# Substitutions in an antibody Fv against a carboxymuconolactone decarboxylase-like protein

The target was a bacterial carboxymuconolactone decarboxylase-like domain-containing protein.

Target sequence: MKPRMNPYTVAPRTMQALMALQSYVNDCGLEHSLLELVKMRASQINGCAFCLNLHYTEARRQGESELRLQLLNAWRESPLYTARERAALAWTEALTLLAQTRAPDADYAELATHFDELERVNLTMAINTINAWNRIAVGFRSLHPVNE

Starting Fv: VH: DVQLQESGPSLVKPSQTLSLTCSVTGDSITRTAWSWIRKFPGNRLEYMGYVGRRGYTNYNPSLKSRISITRDTSKNQYYLDLNSVTTEDTATYYCANRRYGYWGQGTLVTVSA VL: DIVLTQSPATLSVTPGNSVSLSCRASQSILGLLHWYQQKSHESPRLLIKAASFLASGIPSRFSGSGSGTDFTLSINSVETEDFGMYFCQQSFSATLTFGGGTKLEIK

The predicted pose of the binder on its target:
């Protein structure tokens, strides 16, 4: 398997715009552990090995449980996630699969009980941003590193 | 305009707790995250930790057993406690906002007997 | 931890000449690399955010580039006020790390 091309080489200014958005998301005030769960879940749905490798490594660096990461694709069936985390995960799935789900009222209502208006916008942007990275990596066949 | 100011002792004995205060003006500390960073002799910078919008903390794993970052929103201040210090903790300590566009002036803390 | 390696450690330059400073990351940090200047007896000052975006109030002679693991800070026509320490810093990981610094000094 080989990459289709390197978007950083072909369009560096284009890629820098996405990097700036990611920088804002990282600094928006949402807890880092939540953001890594969001990134992992979206990356599982989109089948992005590059993003899974990056964010698995970072989540583990920050002390995230191996078991919570292994069960994440089945989070609805696990008691290991808080209500706030579950609300964010449901929203992540709803927006990652938007064409199918149309962002259901029930998911938004549950989100609103755990996230204020500013947090809901920032979480939505975090979801948008990881989906953009997934599309670039999968679309151009970016390879994750294999040495460490 | 946001301003940060560190305050606390300049000399701490080994095995004691290093305690510093960061006073913030021009923004509420409840709006975003606020960090502590230190600079060792020899110009090495180290991120220590932050306290976030909802009071969540993140600590550098190398310090996790010894560090505590807290805040008092009524005073618009946040604090660093570093337990069980040694001479290796001698450094200039900075407070900074999460985006690192605003830094305090720094305060030198010497750990010696 | 994500290690940032800066080179050279010291760079001597005559004012008016241009220089480039290097920062290399031990893993991809996408473009989440930031540059700071620190003059003697001052706190660090943010110069470049997210590899290439000039911070407010920073002169246009400063520019940044790079992505993935390799990043460069360029100073076009160095002025005497530019001498001091330059640090890179990554924010990809919540455990933020800084490079060891490059000292820019007068030749």
């Amino acid at each position: 398997m080989k990459p289709r091309m390197n978007p950083y080489t072909v369009a560096p200014r284009t890629m820098q715009a996405l990097m700036a958005l990611q920088s804002y998301v990282n600094d928006c005030g949402l807890e880092h552990s939540l953001l890594e769960l969001v990134k992992m879940r979206a990356s599982q749905i989109n089948g992005c090995a590059f993003c899974l490798n990056l964010h698995y490594t970072e989540a583990r660096r920050q002390g995230e449980s191996e078991l919570r990461l292994q069960l994440l694709n089945a989070w609805r069936e696990s008691p290991l996630y808080t209500a706030r985390e579950r609300a964010a995960l449901a929203w992540t799935e709803a927006l990652t699969l938007l064409a199918q789900t149309r962002a259901p009222d029930a998911d938004y209502a549950e989100l609103a009980t755990h996230f204020d208006e500013l947090e809901r916008v920032n979480l939505t942007m975090a979801i948008n941003t990881i989906n953009a990275w997934n599309r670039i990596a999968v679309g151009f066949r970016s390879l994750h590193p294999v040495n460490e | 305009d946001v301003q940060l100011q560190e305050s606390g002792p300049s000399l701490v004995k080994p095995s004691q707790t290093l305690s510093l205060t960061c006073s913030v003006t021009g923004d509420s500390i409840t709006r975003t995250a606020w960090s502590w960073i230190r600079k060792f002799p020899g110009n090495r910078l180290e991120y220590m930790g932050y306290v976030g919008r909802r009071g969540y903390t993140n600590y550098n794993p190398s310090l996790k057993s010894r560090i505590s970052i807290t805040r008092d929103t009524s005073k618009n201040q946040y604090y660093l406690d570093l337990n069980s210090v040694t001479t290796e903790d001698t450094a200039t300590y900075y407070c900074a906002n999460r985006r690192y566009g605003y830094w305090g002036q720094g305060t030198l803390v010497t750990v010696s007997a | 931890d994500i290690v940032l390696t800066q080179s050279p450690a010291t760079l001597s330059v005559t004012p008016g000449n241009s220089v480039s400073l290097s920062c290399r990351a031990s893993q991809s940090i996408l473009g989440l690399l930031h540059w700071y200047q620190q003059k003697s007896h001052e706190s660090p000052r943010l110069l470049i955010k997210a590899a290439s975006f000039l911070a407010s109030g920073i002169p246009s002679r400063f520019s940044g580039s790079g992505s993935g693991t390799d990043f460069t800070l360029s100073i076009n026509s160095v002025e005497t006020e530019d001498f001091g320490m330059y640090f890179c810093q990554q924010s990809f990981s919540a455990t933020l790390t800084f490079g060891g610094g490059t000292k820019l000094e007068i030749k």

Every structure and effect on binding described here was predicted by computation, and none was measured.

## Round 1: L:F53L

The first substitution put leucine in place of L:Phe53 in CDR-L2, which lay against Gln16 and Ala20 on a target helix. (H: and L: mark the heavy and light chains, each numbered sequentially; target residues have no prefix.) The predicted call on L:F53L was better binding, and the variant became the parent, the design on which further substitutions were made.

Leucine kept the same partners, and L:Phe92 gained contact with Glu58. An aromatic ring was apparently unnecessary here, and the smaller side chain may have fitted the helix more easily.

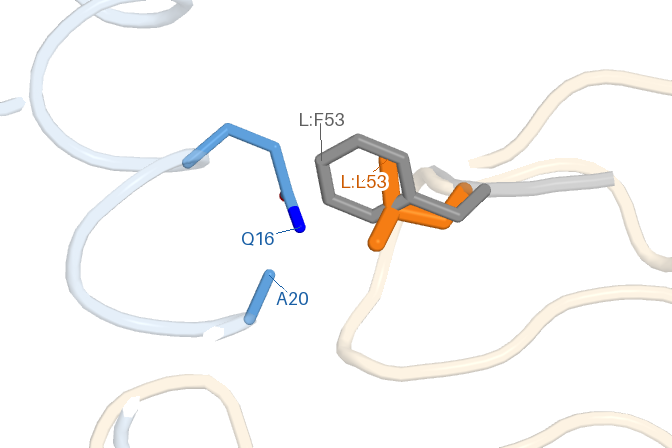
L:F53L beside Gln16 and Ala20, with the old side chain in gray, the new one in orange and target residues in blue. In every panel, a dashed line is a polar contact in that particular model; a bond that most other predictions lack is treated as absent in the text.

## Round 2: L:S28K/L:G31R

In CDR-L1, L:Ser28 grazed Leu54 and L:Gly31 grazed Met19. Placing lysine and arginine at these positions was predicted to strongly disfavor binding.

The variant could not be placed reliably on the target, and the parent was kept. Long, charged side chains may have crowded this nonpolar surface, although the round did not separate their effects.

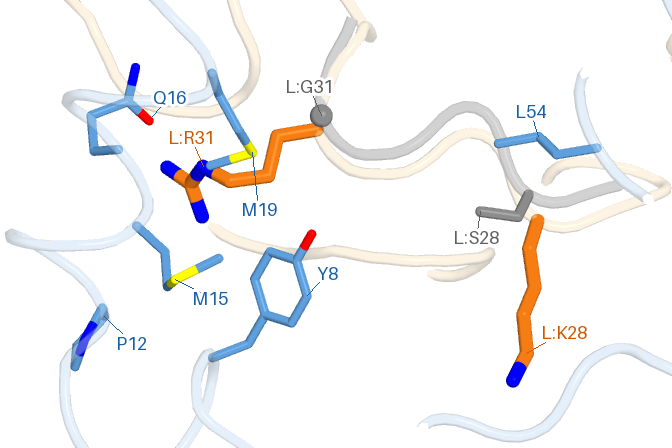
L:S28K/L:G31R laid onto the parent's pose, near Tyr8, Pro12, Met15, Gln16, Met19 and Leu54.

## Round 3: L:L53Q/L:A94P

L:Leu53 rested on Gln16 and Ala20. In CDR-L3, L:Ala94 touched His32 and Gln62, and its backbone hydrogen-bonded to Glu58. When L:L53Q/L:A94P was introduced into the parent, modelled binding was greatly weakened, so the pair was dropped.

Glutamine only brushed the helix. Proline still touched His32 and Gln62 but lost the bond to Glu58, as expected of a residue without a backbone NH. Either loss could have contributed.

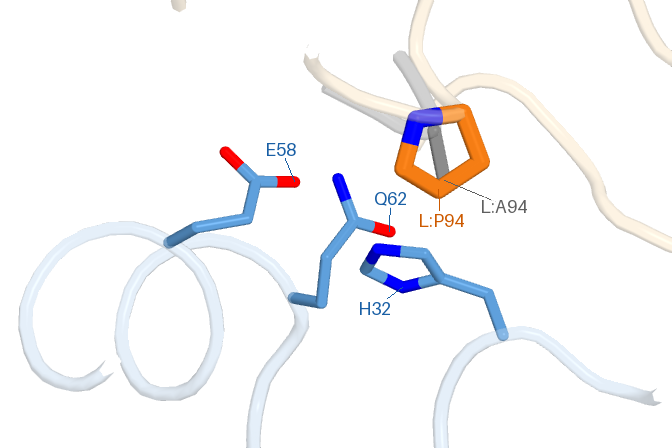
L:A94P with His32, Glu58 and Gln62.

## Round 4: L:F92A

L:Phe92 in CDR-L3 lay against Leu54, His55 and Glu58. In silico, the affinity of the L:F92A variant declined relative to the parent, which was retained.

Alanine scarcely reached Glu58. Contacts of L:Ile2 with Arg61 and of L:Leu30 with Leu54 also disappeared, while L:Leu32 gained Met19. This single substitution suggested that position 92 needed enough bulk to cover the helix around Leu54.

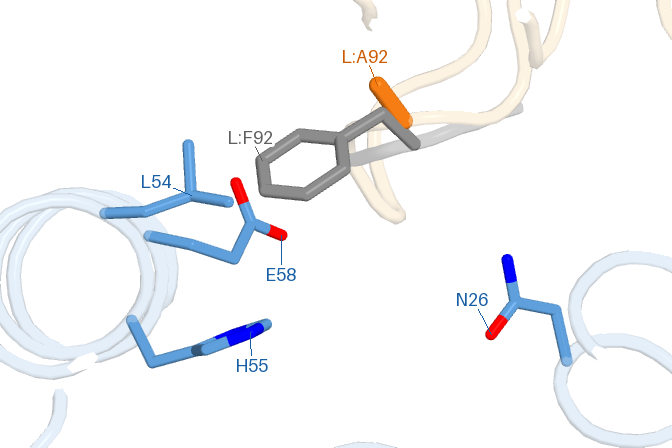
L:F92A with Asn26, Leu54, His55 and Glu58.

## Round 5: H:Y50H/L:F92L

H:Tyr50 in CDR-H2, which lightly touched His32, became histidine, while L:Phe92, on Leu54, His55 and Glu58, became leucine. What this did to predicted binding was essentially nothing, and the parent stayed.

H:His50 had no steady partner. L:Leu92 held on to Leu54, L:Leu30 shifted from Leu54 to Phe50, and L:Leu32 gained Met19. Leucine probably supplied much of the nonpolar cover that alanine had lacked, though the substitutions might also have offset each other.

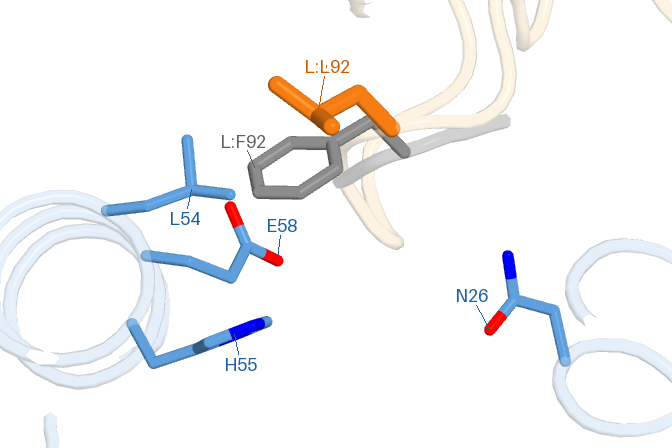
L:F92L with Asn26, Leu54, His55 and Glu58.

## Round 6: L:S93L/L:T95E

L:Ser93 hydrogen-bonded to Glu58 and Gln62, and L:Thr95 to Gln62. The computed call on L:S93L/L:T95E was far worse binding, and neither substitution was kept.

No dependable complex emerged. Both hydroxyl groups were gone: leucine's side chain could form no hydrogen bonds, and glutamate would have brought negative charge near Glu58. Either could plausibly have disrupted this polar patch.

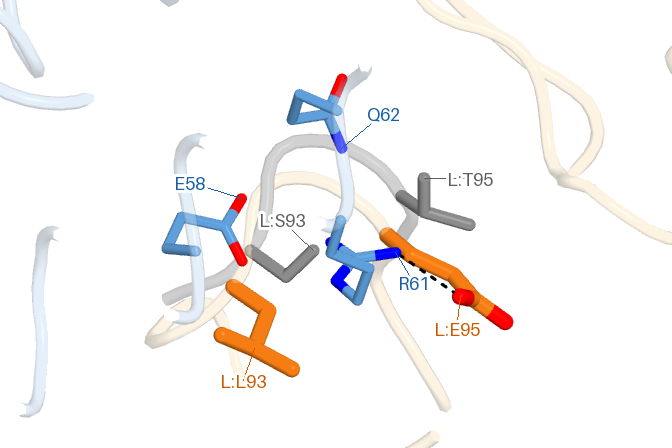
L:S93L/L:T95E with Glu58, Arg61 and Gln62.

## Round 7: H:R53K/L:S52Q

H:Arg53 in CDR-H2 formed salt bridges with Asp116 and Glu119, while L:Ser52 in CDR-L2 hydrogen-bonded to Gln16. Lysine and glutamine at these interface positions disfavored binding in the model, leaving the parent unchanged.

Lysine kept Asp116 and touched Gly29, but lost Glu119. Glutamine met Gln16 without the hydrogen bond, and L:Phe92 lost Glu58. Arginine's broad guanidinium group probably spanned the neighboring carboxylates better than lysine's amine, although that effect was not isolated.

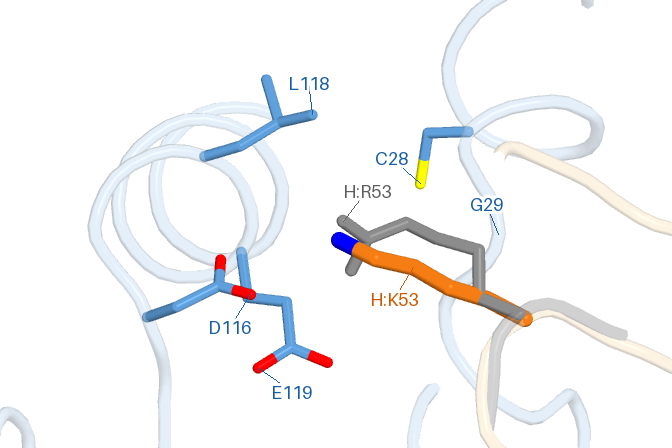
H:R53K with Cys28, Gly29, Asp116, Leu118 and Glu119.

## Round 8: H:R99W/L:L53S

H:Arg99 in CDR-H3 leaned on Asp27 and hydrogen-bonded to its backbone; L:Leu53 covered Gln16 and Ala20. When tryptophan and serine were introduced, predicted binding was weakened, and the variant was set aside.

Tryptophan touched Asn26 and Asp27 and hydrogen-bonded to the latter, while H:Arg54 gained a bond to the His114 backbone. Serine only skimmed Gln16. As in round 3, a polar residue at light-chain position 53 gave up packing, which may have outweighed the gains.

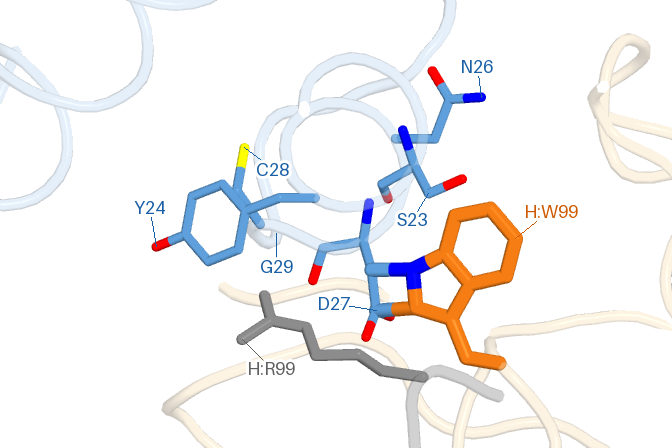
H:R99W with Ser23, Tyr24, Asn26, Asp27, Cys28 and Gly29.

## Round 9: L:A50P/L:F92R

L:Ala50 in CDR-L2 made a backbone hydrogen bond to Gln16, and L:Phe92 sat on Leu54, His55 and Glu58. The computed affinity of L:A50P/L:F92R fell below that of the parent, which stayed in place.

Proline touched Ser23 but lost the bond to Gln16, which L:Ala51 now contacted. Arginine retained only Leu54. L:Ile2 and L:Gln27 let go of Arg61, and L:Leu30 of Leu54. The missing backbone bond or the added positive charge facing the helix bearing Arg61 could have been responsible.

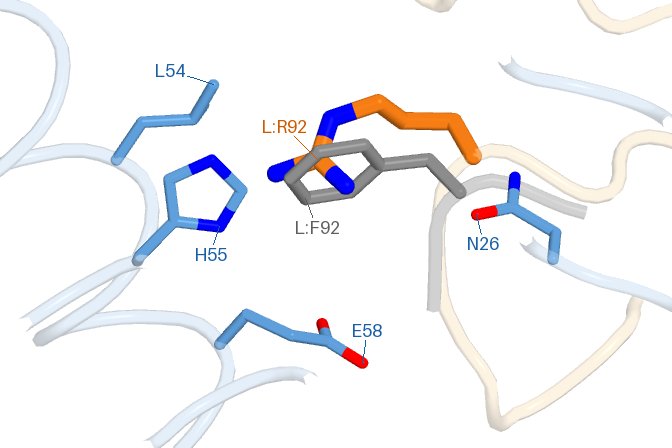
L:F92R with Asn26, Leu54, His55 and Glu58.

## Round 10: L:F92T/L:S93N

Threonine replaced L:Phe92, which covered Leu54, His55 and Glu58, and asparagine replaced L:Ser93, which bonded to Glu58 and Gln62. The predicted effect was to reduce binding sharply, so both were discarded.

The model found no convincing arrangement on the target. The decline exceeded that of L:F92A, hinting that serine's short reach mattered, though threonine's branched, polar side chain could also have been at fault.

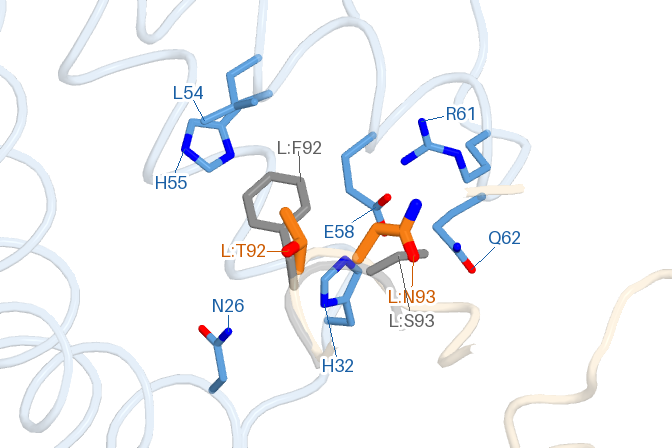
L:F92T/L:S93N laid onto the parent's pose, near Asn26, His32, Leu54, His55, Glu58, Arg61 and Gln62.

## Round 11: L:G31V

L:Gly31, in marginal contact with Met19, was changed alone to valine. The call from the prediction was far worse binding, and glycine stayed.

The variant had no reliable binding geometry. Since even a modest, uncharged side chain was this costly, the position probably lacked room or needed a backbone conformation most accessible to glycine. Either would also fit round 2.

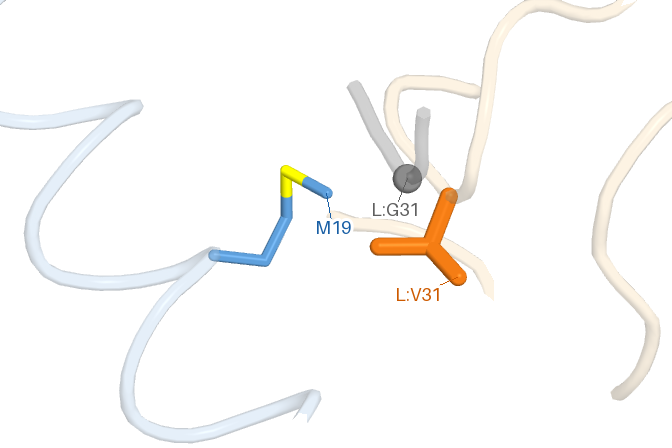
L:G31V beside Met19.

## Round 12: L:S28D/L:G31W

L:Ser28 and L:Gly31, just within reach of Leu54 and Met19 respectively, became aspartate and tryptophan. This pair was predicted to disfavor binding heavily and was not carried forward.

Again the placement was uncertain. Aspartate's contribution was unknown, but charged, branched and aromatic replacements of glycine had now all accompanied large declines, pointing to space or loop shape as the constraint.

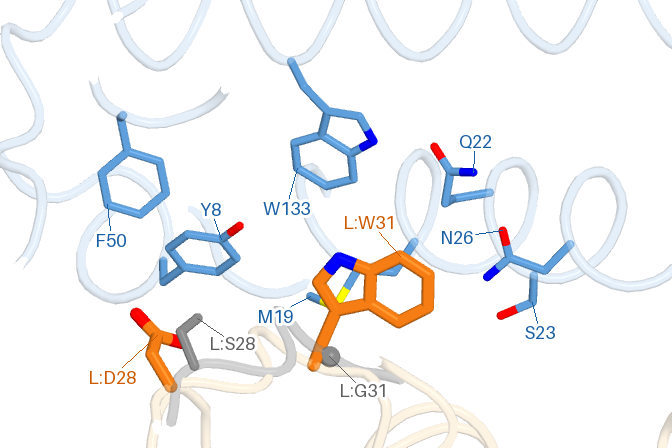
L:S28D/L:G31W with Tyr8, Met19, Gln22, Ser23, Asn26, Phe50 and Trp133.

## Round 13: H:R99L/L:S52A

H:Arg99 touched Asp27 and bonded to its backbone, while L:Ser52 bonded to Gln16. When H:R99L/L:S52A was introduced, predicted binding improved, and this variant became the parent.

Leucine still lay against Asp27 and alanine against Gln16, without the hydrogen bonds. The contacts did not explain the gain. Possibly those bonds had not repaid the cost of stripping water from polar side chains, but neither substitution could be credited alone.

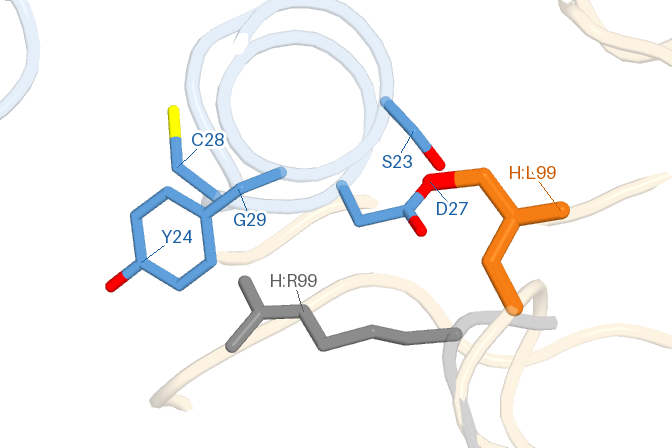
H:R99L with Ser23, Tyr24, Asp27, Cys28 and Gly29.

## Round 14: H:A33L/L:A51V

H:Ala33 in CDR-H1 had no consistent target contact, and L:Ala51 in CDR-L2 only grazed Gln16. In silico, the affinity of H:A33L/L:A51V improved over the parent, which it replaced.

Leucine reached Asp27 and Gly29, and valine reached Met19. H:Arg98 also settled against Asp27, H:Leu99 met Tyr24, and the L:Ala52 backbone bonded to Gln16, while H:Arg54 stopped pressing on Arg84. Together, the larger nonpolar side chains likely filled gaps at the interface.

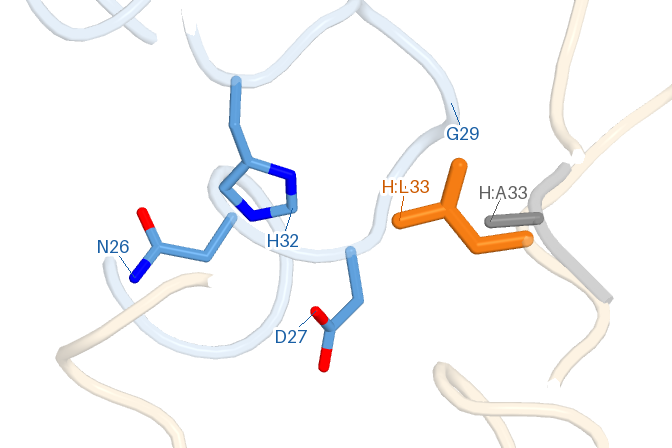
H:A33L with Asn26, Asp27, Gly29 and His32.

## Round 15: L:S91Y

L:Ser91 in CDR-L3 hydrogen-bonded through its backbone to Asn26. What tyrosine did to modelled binding was reduce it, so serine was kept.

Tyrosine preserved that bond and added packing and a hydrogen bond with Ser23. H:Thr32 and the H:Leu33 backbone also engaged Asp27. However, H:Arg98 lost its packing and salt bridge with Asp27, L:Leu32 lost Ser23, and H:Arg54 again pressed on the like-charged Arg84. The ring apparently gained its contacts at the expense of more valuable ones.

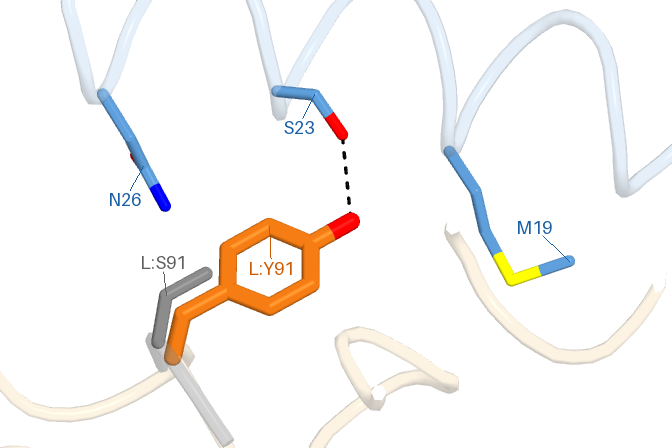
L:S91Y with Met19, Ser23 and Asn26.

## Round 16: H:L33T/H:R54Y

H:Leu33 lay on Asp27 and Gly29. H:Arg54, though close to Arg84, formed a salt bridge with Glu119 and bonded to the His114 backbone. The predicted call on H:L33T/H:R54Y was worse binding, and the parent stood.

Threonine hardly reached Asp27. Tyrosine touched the target's Gly29, Leu30 and Glu119 and bonded to Asn122, while H:Arg53 gained Cys28 but lost its salt bridges to Asp116 and Glu119. Lost charge pairing, lost packing at position 33, or both probably outweighed any relief of repulsion from Arg84.

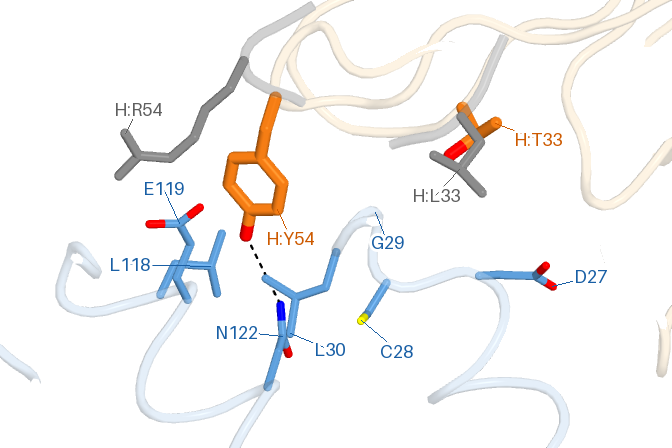
H:L33T/H:R54Y with the target's Asp27, Cys28, Gly29, Leu30, Leu118, Glu119 and Asn122.

## The final design

The best design came from round 14 and carried H:A33L/H:R99L/L:A51V/L:S52A/L:F53L. It was predicted to bind far better than the starting Fv, with a confidently modelled interface.

Final Fv: VH: DVQLQESGPSLVKPSQTLSLTCSVTGDSITRTLWSWIRKFPGNRLEYMGYVGRRGYTNYNPSLKSRISITRDTSKNQYYLDLNSVTTEDTATYYCANRLYGYWGQGTLVTVSA VL: DIVLTQSPATLSVTPGNSVSLSCRASQSILGLLHWYQQKSHESPRLLIKAVALLASGIPSRFSGSGSGTDFTLSINSVETEDFGMYFCQQSFSATLTFGGGTKLEIK

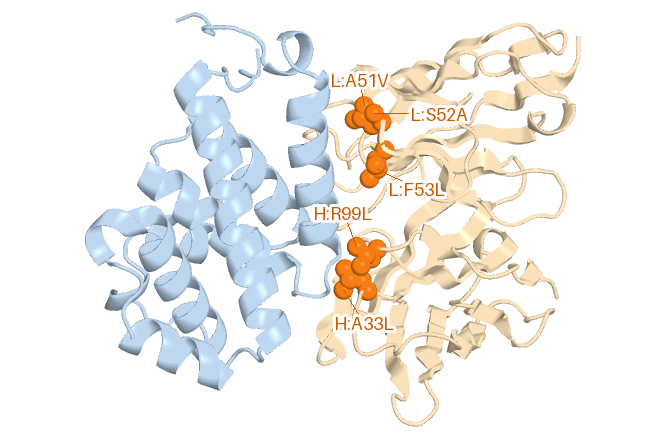
The final complex, with the target in pale blue, the binder in pale orange and side chains that differ from the start as orange spheres.

## What the predictions favored

Against the target's acidic residues, the predictions favored arginine: H:Arg53 and H:Arg54 at the Asp116 and Glu119 patch, and H:Arg98 at Asp27. In CDR-L3 they favored a sizeable hydrophobic residue at position 92, phenylalanine or perhaps leucine, over Leu54. Beside it, the small L:Ser93, L:Ala94 and L:Thr95 supplied hydrogen bonds to Glu58 and Gln62.

The predicted gains came with aliphatic side chains facing the stretch from Gln16 to Gly29: H:Leu33, H:Leu99, L:Val51, L:Ala52 and L:Leu53. Only the last was tested alone, and it was no longer among the clear contacts in the final complex.

The clearest changes to avoid were replacing L:Gly31, shrinking L:Phe92 to alanine and enlarging L:Ser91 to tyrosine. Paired substitutions also argued, less directly, against polar residues at L:Leu53, longer side chains at L:Ser93, and proline at L:Ala50 or L:Ala94, where the backbone itself bonded to the target.